Fitting a helical minibinder to a KstR2-type repressor domain

The site on this target, the HTH-type transcriptional repressor KstR2 C-terminal domain-containing protein from Prosthecomicrobium hirschii, mixes oily and aromatic side chains with charged ones. A binder has to cover the nonpolar surface without stranding polar groups away from water. All structures and binding outcomes here came from computation, and none was measured.

Target sequence: MTRRAEVVIANMDLRSLEPDNRAAAVALRDAYETRLTDILRDGAARGQFQIEDARVTTFAIIAMLTGICMWYRPDGPRGQEELIRIHTDLAMRSVTG

Starting design: HLNLKISALLKKYKSEKGKKSPRKRFQRLLIAGLRFGMKVTELLIKLENGEHVDPKEYEKAYEAGMALMDAIKEAVEAQ

A model of the two together, with the target as the first chain:
């Protein structure tokens, strides 16, 4: 169970981490980070978010989301949609301040 | 043949009046990322345990990944 947390954003098919697939996973992660940062900057500029540093905030949010992979179990006491709602609410509150 | 679809998309870009609110765009991108990550995690758990993975499980992960790419692409087009 030790490495699952590192793969949340990386790749849709981890068994095929060939160079081309690895490059695609990196590009997807970079695109996701860029879009989150752009959205945070836009929201801050519009007065909807209270953010000191959009890029640092993006990394903090991604770290929180990645953490689910370290402890999430499909047969656990919380359903997938409940966990999504809880973590989405946490992230939203962290930036609306 | 297919270029008329591109022309329609370009007109959509020009006619977009209001961009979606930052809150809605943020929420959508978070949800898409979470759904994809959780589907991948479920597959990884089964593979690490040597469990059988139903082909439909791979399809669900692929669909979640396509939804994530759509969400990322929509955010770019909204700028």
């Amino acid at each position: 169970m030790t490495r699952r947390a590192e793969v949340v954003i990386a790749n849709m098919d981890l068994r095929s981490l060939e160079p081309d697939n690895r490059a695609a996973a990196v590009a997807l992660r970079d695109a996701y980070e860029t879009r989150l940062t752009d959205i945070l900057r836009d929201g801050a500029a519009r007065g909807q978010f209270q953010i000191e540093d959009a890029r640092v905030t993006t990394f903090a949010i991604i770290a929180m989301l990645t953490g689910i992979c370290m402890w999430y179990r499909p047969d656990g006491p919380r359903g997938q949609e409940e966990l999504i709602r809880i973590h989405t609410d946490l992230a939203m509150r962290s930036v609306t301040g | 043949h297919l270029n008329l679809k591109i022309s329609a998309l370009l007109k959509k870009y020009k006619s977009e009046k209001g961009k979606k609110s930052p809150r809605k765009r943020f929420q959508r991108l978070l949800i898409a990322g979470l759904r994809f990550g959780m589907k991948v995690t479920e597959l990884l758990i089964k593979l690490e345990n040597g469990e059988h993975v139903d082909p439909k499980e791979y399809e669900k992960a692929y669909e979640a990944g396509m939804a994530l790419m759509d969400a990322i692409k929509e955010a770019v087009e909204a700028q």

The 79-residue binder met the target through its second and third helices. Each mutant was made from, and compared with, the best design so far.

1. R23K+R25Q changed the binder's second helix, where Arg23 lay against target Phe49 and Met92, and Arg25 touched Ile39 and formed a salt bridge with Asp42 near Arg46. Predicted binding was essentially unchanged, and the starting design stayed. Lys23 kept the same partners, while Gln25 kept only Ile39. Losing the bridge may have been offset by relief from the like charge of Arg46.

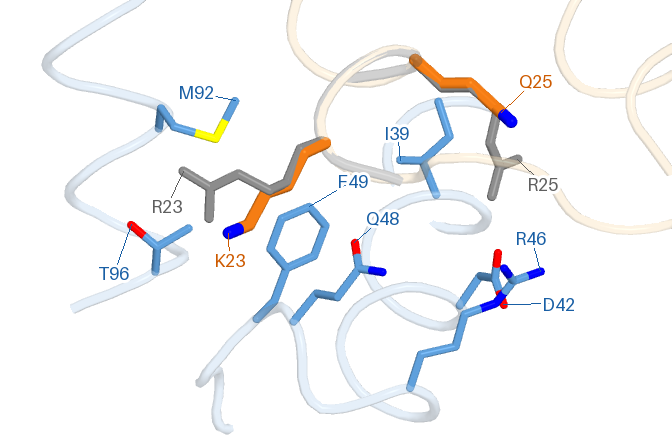
R23K+R25Q near target Ile39, Asp42, Arg46, Phe49 and Met92, with old side chains gray, new ones orange and target residues blue. The close-ups each come from a single predicted structure, whose polar contacts are dashed; the text follows the consensus of the predictions, so the two can differ.

2. I31L+R35Y replaced two binder residues resting on target Ile84, with Arg35 also bridging to Glu81. The mutant scored level with the start and was not kept. Leu31 only grazed Ile84, and Tyr35 settled against target Gln80, suggesting that the salt bridge was replaceable.

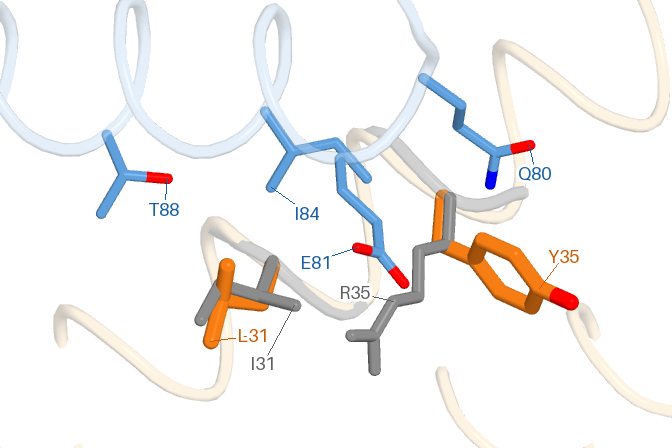
I31L+R35Y beside target Gln80, Glu81, Ile84 and Thr88.

3. R25Q+Q27K again removed the binder's bridge to target Asp42, and altered Gln27, which skimmed target Thr88 and Met92. Predicted binding held steady, so neither mutation was retained. Gln25 stayed on Ile39 and Lys27 leaned on Thr88. Once more, the bridge appeared dispensable.

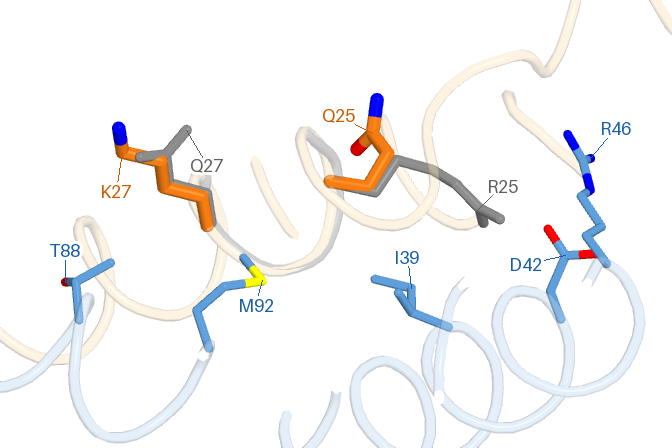
R25Q+Q27K with target Ile39, Asp42, Arg46, Thr88 and Met92.

4. I31T+I45Q put polar groups where binder Ile31 met target Ile84 and binder Ile45 met target Pro74. The mutant scored about the same and was set aside. Thr31 still reached Ile84, while Gln45 had no stable partner. A new hydrogen bond from binder Lys39 to target Gln80 may have compensated for packing lost here and elsewhere.

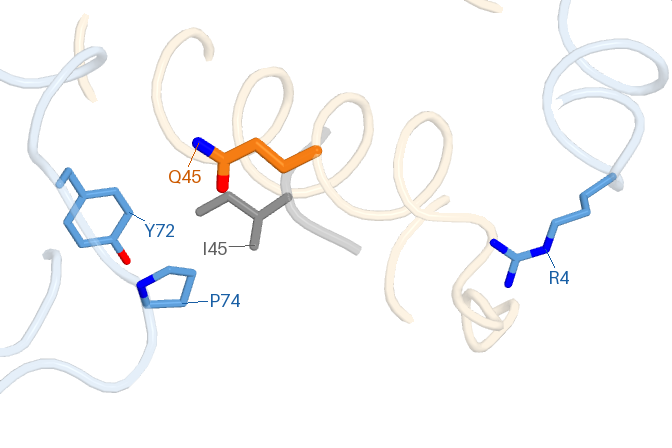
I45Q near target Arg4, Tyr72 and Pro74.

5. R23T+Y58W shortened binder Arg23, which covered target Phe49 and Met92, and enlarged Tyr58, a third-helix residue with no lasting target contact. Predicted binding was weaker, and both were discarded. Thr23 touched only Met92, and Trp58 found no partner. Threonine's short reach and poor fit to helices could be responsible, although an indirect effect of Trp58 cannot be excluded.

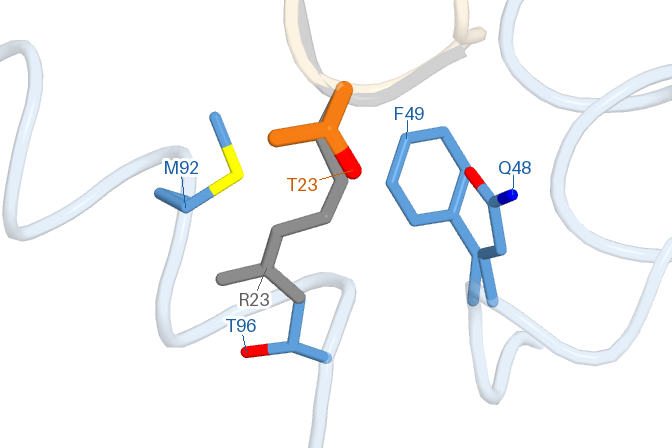
R23T beside target Gln48, Phe49, Met92 and Thr96.

6. V40H+E42N altered binder Val40, which touched target Leu14, and binder Glu42, which hydrogen-bonded to target Tyr72 and rested on Pro74. The mutant scored on a par with the start, which remained the best design so far. The binder shifted, placing His40 on target Val8 and leaving Asn42 with only Pro74. This end of the helix seemed able to rearrange at little cost.

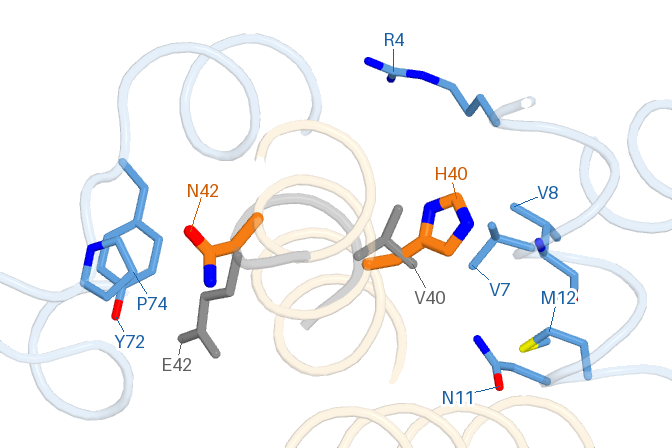
V40H+E42N among target Val7, Val8, Met12, Tyr72 and Pro74.

7. R23E+F26L reversed the charge lying over target Phe49 and Met92 and shrank binder Phe26, which sat among target Leu36, Leu40, Phe49, Ile61, Ala91, Met92 and Val95. Predicted binding showed no clear change, and the pair was dropped. Glu23 kept both partners, suggesting that reach mattered more than charge there. Leu26 held Leu36, Phe49 and Met92, apparently enough nonpolar contact for this pocket.

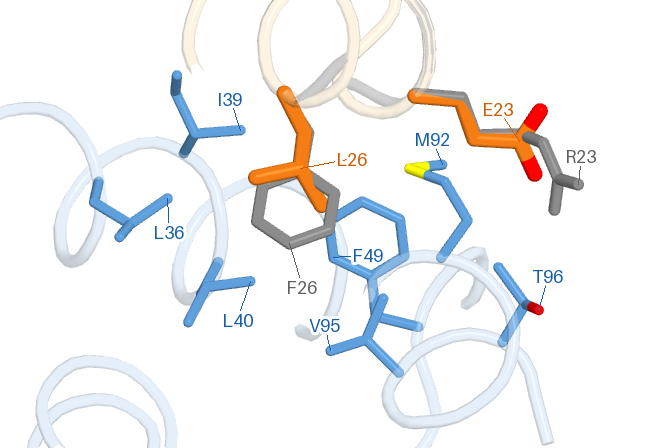
R23E+F26L with target Leu36, Leu40, Phe49, Met92 and Val95.

8. P22H+L47I changed both ends of the binder's second helix. Pro22 nestled against target Asp42, Gly43, Arg46, Gln48 and Phe49, while Leu47 touched target Arg15. This mutant scored below the start and was rejected. His22 hydrogen-bonded to Asp42, but binder Arg25 lost its bridge, binder Phe26 left Phe49, and Ile47 lost touch with the target. Histidine may have crowded a spot suited to compact proline, though either mutation could have contributed.

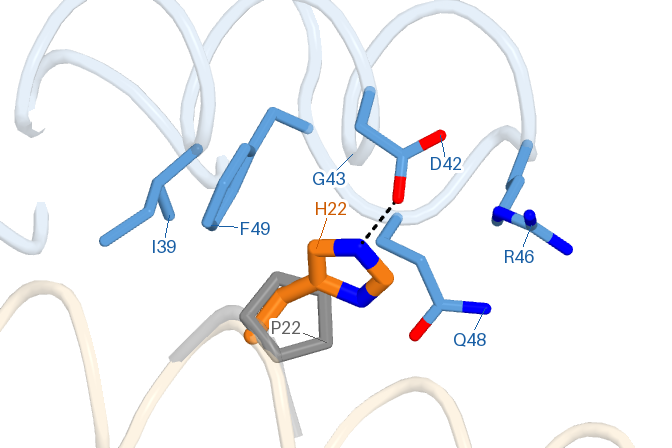
P22H against target Ile39, Asp42, Gly43, Arg46, Gln48 and Phe49.

9. F26E+E48S put an acid in place of binder Phe26, the occupant of the target's oily pocket, and replaced Glu48, which had no consistent partner. Predicted binding was far weaker, and the mutant went no further. The binder docked differently, with Glu26 hydrogen-bonded to target Ser16 and Ser48 on target Phe49. The cost of burying a charge, which leucine did not carry, probably drove position 26 from the pocket.

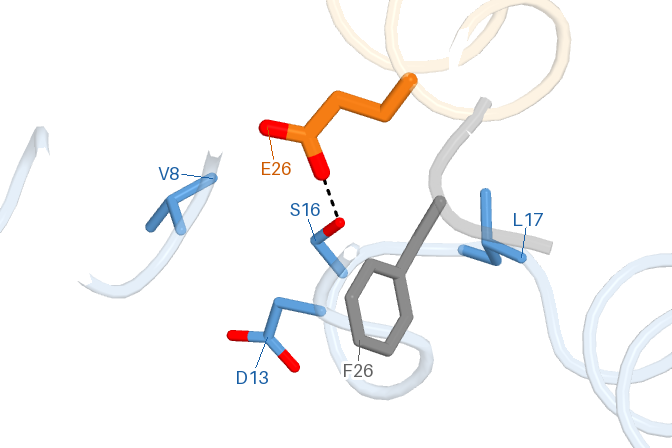
F26E near target Val8, Asp13, Ser16 and Leu17, with the earlier binder superimposed on the mutant's pose.

10. N49Q+L68P lengthened binder Asn49, which made no regular target contact, and replaced third-helix Leu68, which lay on target Leu28 and Tyr32. The mutant scored below the start and was not adopted. Neither new residue engaged the target, the binder moved, and its Ile72 and Ala75 lost contacts. Proline cannot donate a backbone hydrogen bond, so it may have distorted the helix.

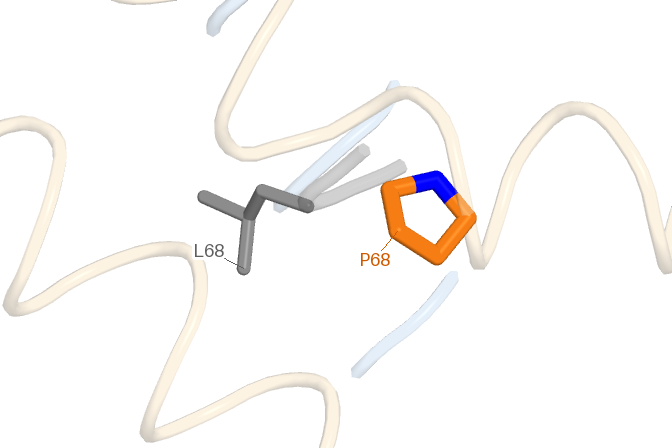
L68P, with the earlier binder superimposed on the mutant's pose and no target residue near enough to draw.

11. G33H+M69H introduced histidines at binder Gly33, which brushed target Tyr32, and binder Met69, which brushed target Leu28. Predicted binding was stronger, making this the best design so far. His33 hydrogen-bonded to Tyr32 and packed against it and target Leu65, while His69 still only skimmed Leu28. Binder Glu42 gained a hydrogen bond to target Gln80, and binder Leu29 lost its backbone bond to Tyr32. Filling the space beside glycine is the likelier explanation, but the mutations were never separated.

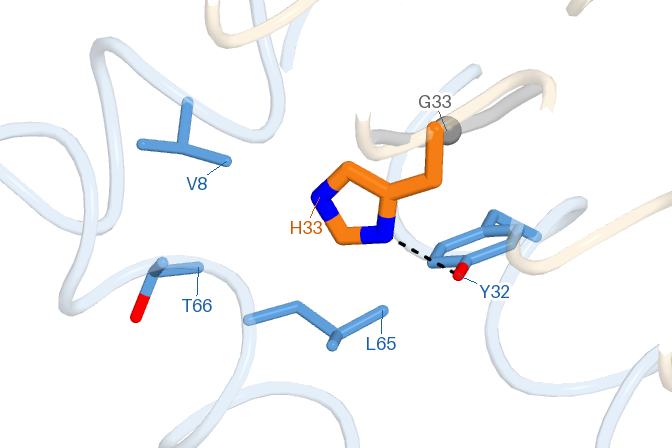
G33H beside target Val8, Tyr32, Leu65 and Thr66.

12. A75E+V76A changed the end of the binder's third helix, where Ala75 touched target Ile39 and Val76 touched target Arg35. The mutant scored above its parent and became the best design so far, carrying both histidines forward. Glu75 lay along Arg35 and Ile39, while Ala76 hardly reached Arg35. An acid plausibly suited the nearby positive charge, although no salt bridge appeared. New packing elsewhere, including binder Thr41 on target Cys69, may also have helped.

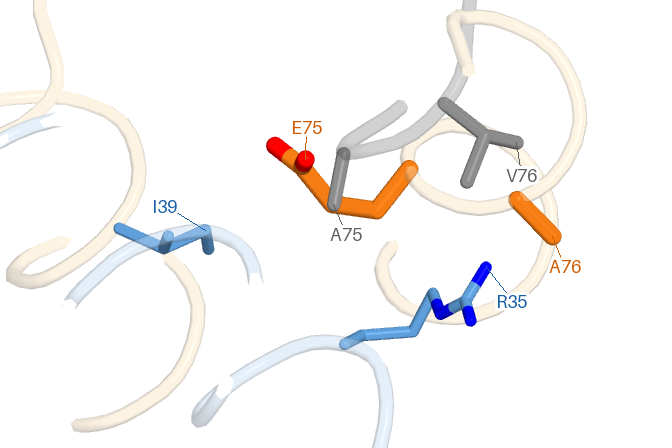
A75E+V76A next to target Arg35 and Ile39.

13. F26D+L29F put a short acid at the pocket position, binder Phe26, and enlarged binder Leu29, which lay across target Tyr32, Arg35, Leu36 and Ile39. The mutant scored far below the best design so far and was abandoned. No reliable bound arrangement emerged, so contacts could not explain the drop. An acid facing the oily pocket was again suspect, though Phe29 may have added crowding.

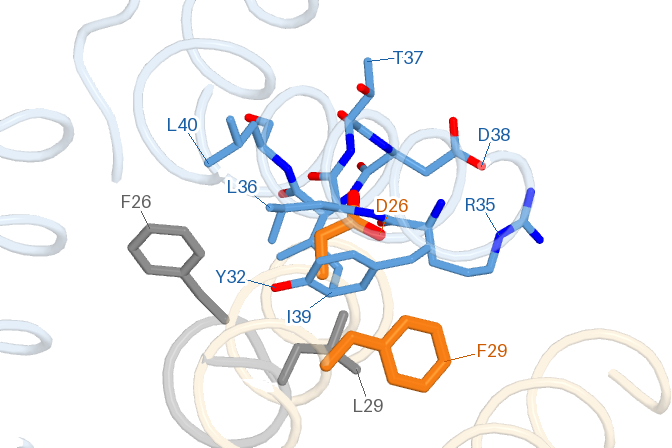
F26D+L29F near target Tyr32, Arg35, Leu36, Ile39 and Leu40, with the mutant superimposed on the earlier design's pose.

14. L29S+L30F shrank the same Leu29 and enlarged binder Leu30, which rested on target Leu36 and Leu65. Predicted binding became much weaker, and neither mutation was kept. Ser29 merely grazed target Ile39, while Phe30 spread across target Ile61, Met64, Leu65, His87, Thr88 and Ala91. Binder His33 lost its hydrogen bond to target Tyr32. The ring's added contacts may have failed to repay the loss of Leu29, or may have disturbed the fit themselves.

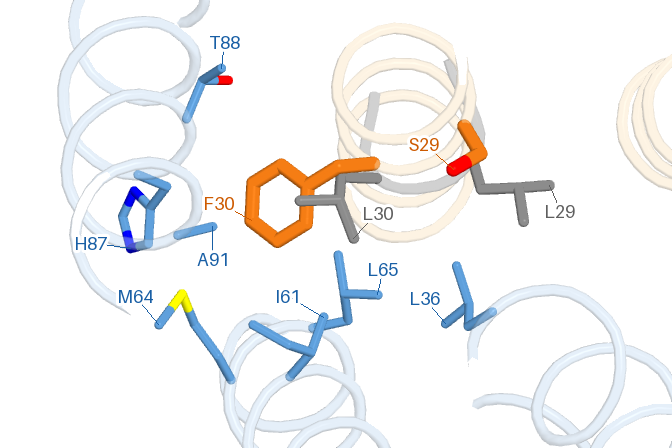
L29S+L30F among target Leu36, Ile61, Met64, Leu65, His87, Thr88 and Ala91.

15. Y58Q+L68F replaced binder Tyr58, still without a steady partner, and binder Leu68, now touching target Met12. The mutant scored much like its parent, which stayed in place. Gln58 remained unengaged and Phe68 moved onto target Tyr32. Unlike proline, phenylalanine fits into a helix, and it seemed to trade one contact for a comparable one.

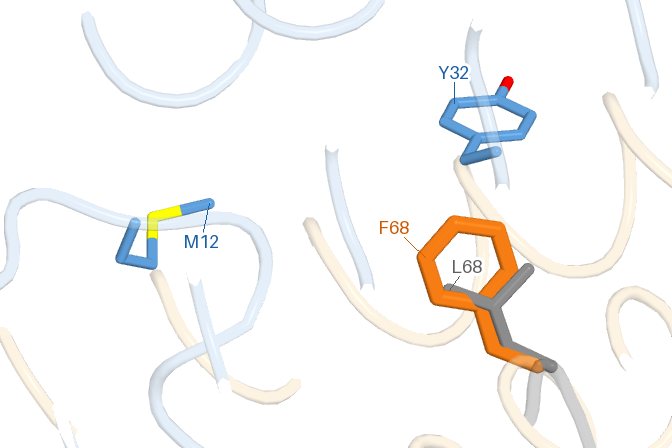
L68F with target Met12 and Tyr32.

16. I31L+L34Y altered binder Ile31, on target Ile84, and binder Leu34, set among target Leu65, Ile68, Ile84 and His87. Weaker predicted binding ruled the pair out. Leu31 moved to target Thr88. Tyr34 kept the old partners and hydrogen-bonded to the backbone of target Ile61, but binder Leu30 lost its hold on target Leu36 and Leu65. Since I31L had been tolerated in an earlier pair, the bulky tyrosine was the likelier cause.

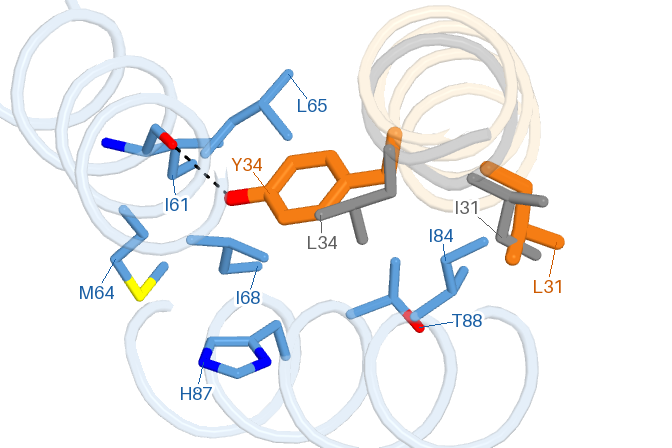
I31L+L34Y with target Ile61, Leu65, Ile68, Ile84, His87 and Thr88.

17. L34K+R35Y placed a charge in the largely nonpolar seat of binder Leu34 and removed the bridge from binder Arg35 to target Glu81. The mutant scored far below the best design so far and was discarded. Its placement on the target was too uncertain to yield contacts. R35Y had been tolerated before, which pointed to the cost of burying Lys34.

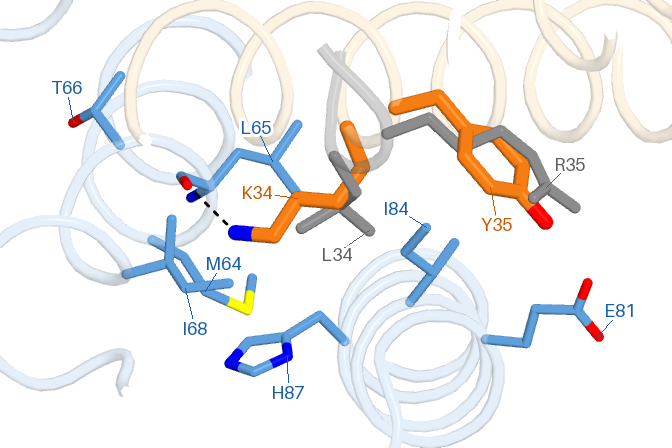
L34K+R35Y near target Leu65, Ile68, Glu81, Ile84 and His87.

The best design overall carried G33H+M69H+A75E+V76A. It scored far above the start, with a confidently modelled interface.

Final design: HLNLKISALLKKYKSEKGKKSPRKRFQRLLIAHLRFGMKVTELLIKLENGEHVDPKEYEKAYEAGMALHDAIKEEAEAQ

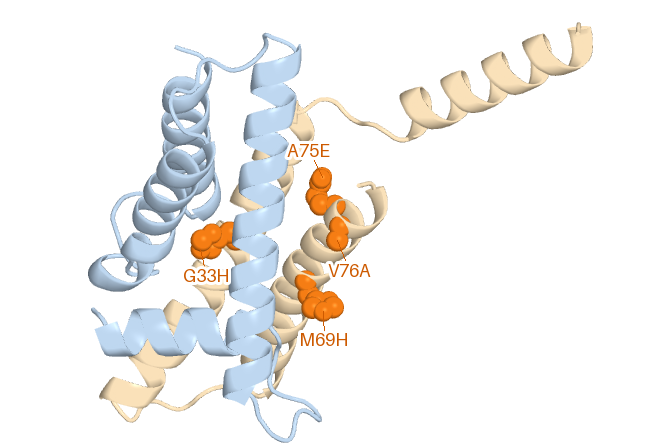
The whole final complex, with the target pale blue, the binder pale orange and side chains that differ from the start as orange spheres.

The predictions favor a nonpolar core on the binder's second helix, though paired mutations make each assignment an inference. Binder position 26 suits phenylalanine or leucine in the pocket around target Leu36, Phe49 and Met92. Leucine suits position 34, between target Leu65 and Ile84, as well as positions 29 and 30, while compact proline suits position 22. The gains came with histidine at position 33, bonded to target Tyr32, and glutamate at position 75, beside target Arg35, accompanied by His69 and Ala76.

The models allow more freedom at the edges, where binder position 23 accepted long side chains of either charge and the salt bridges from positions 25 and 35 were replaceable. They disfavor charges at positions 26 and 34, tyrosine at 34, the size changes tried at 29 and 30, and proline within the third helix. On this target, an added hydrogen bond or broader contact appears worthwhile only when the neighboring core packing survives.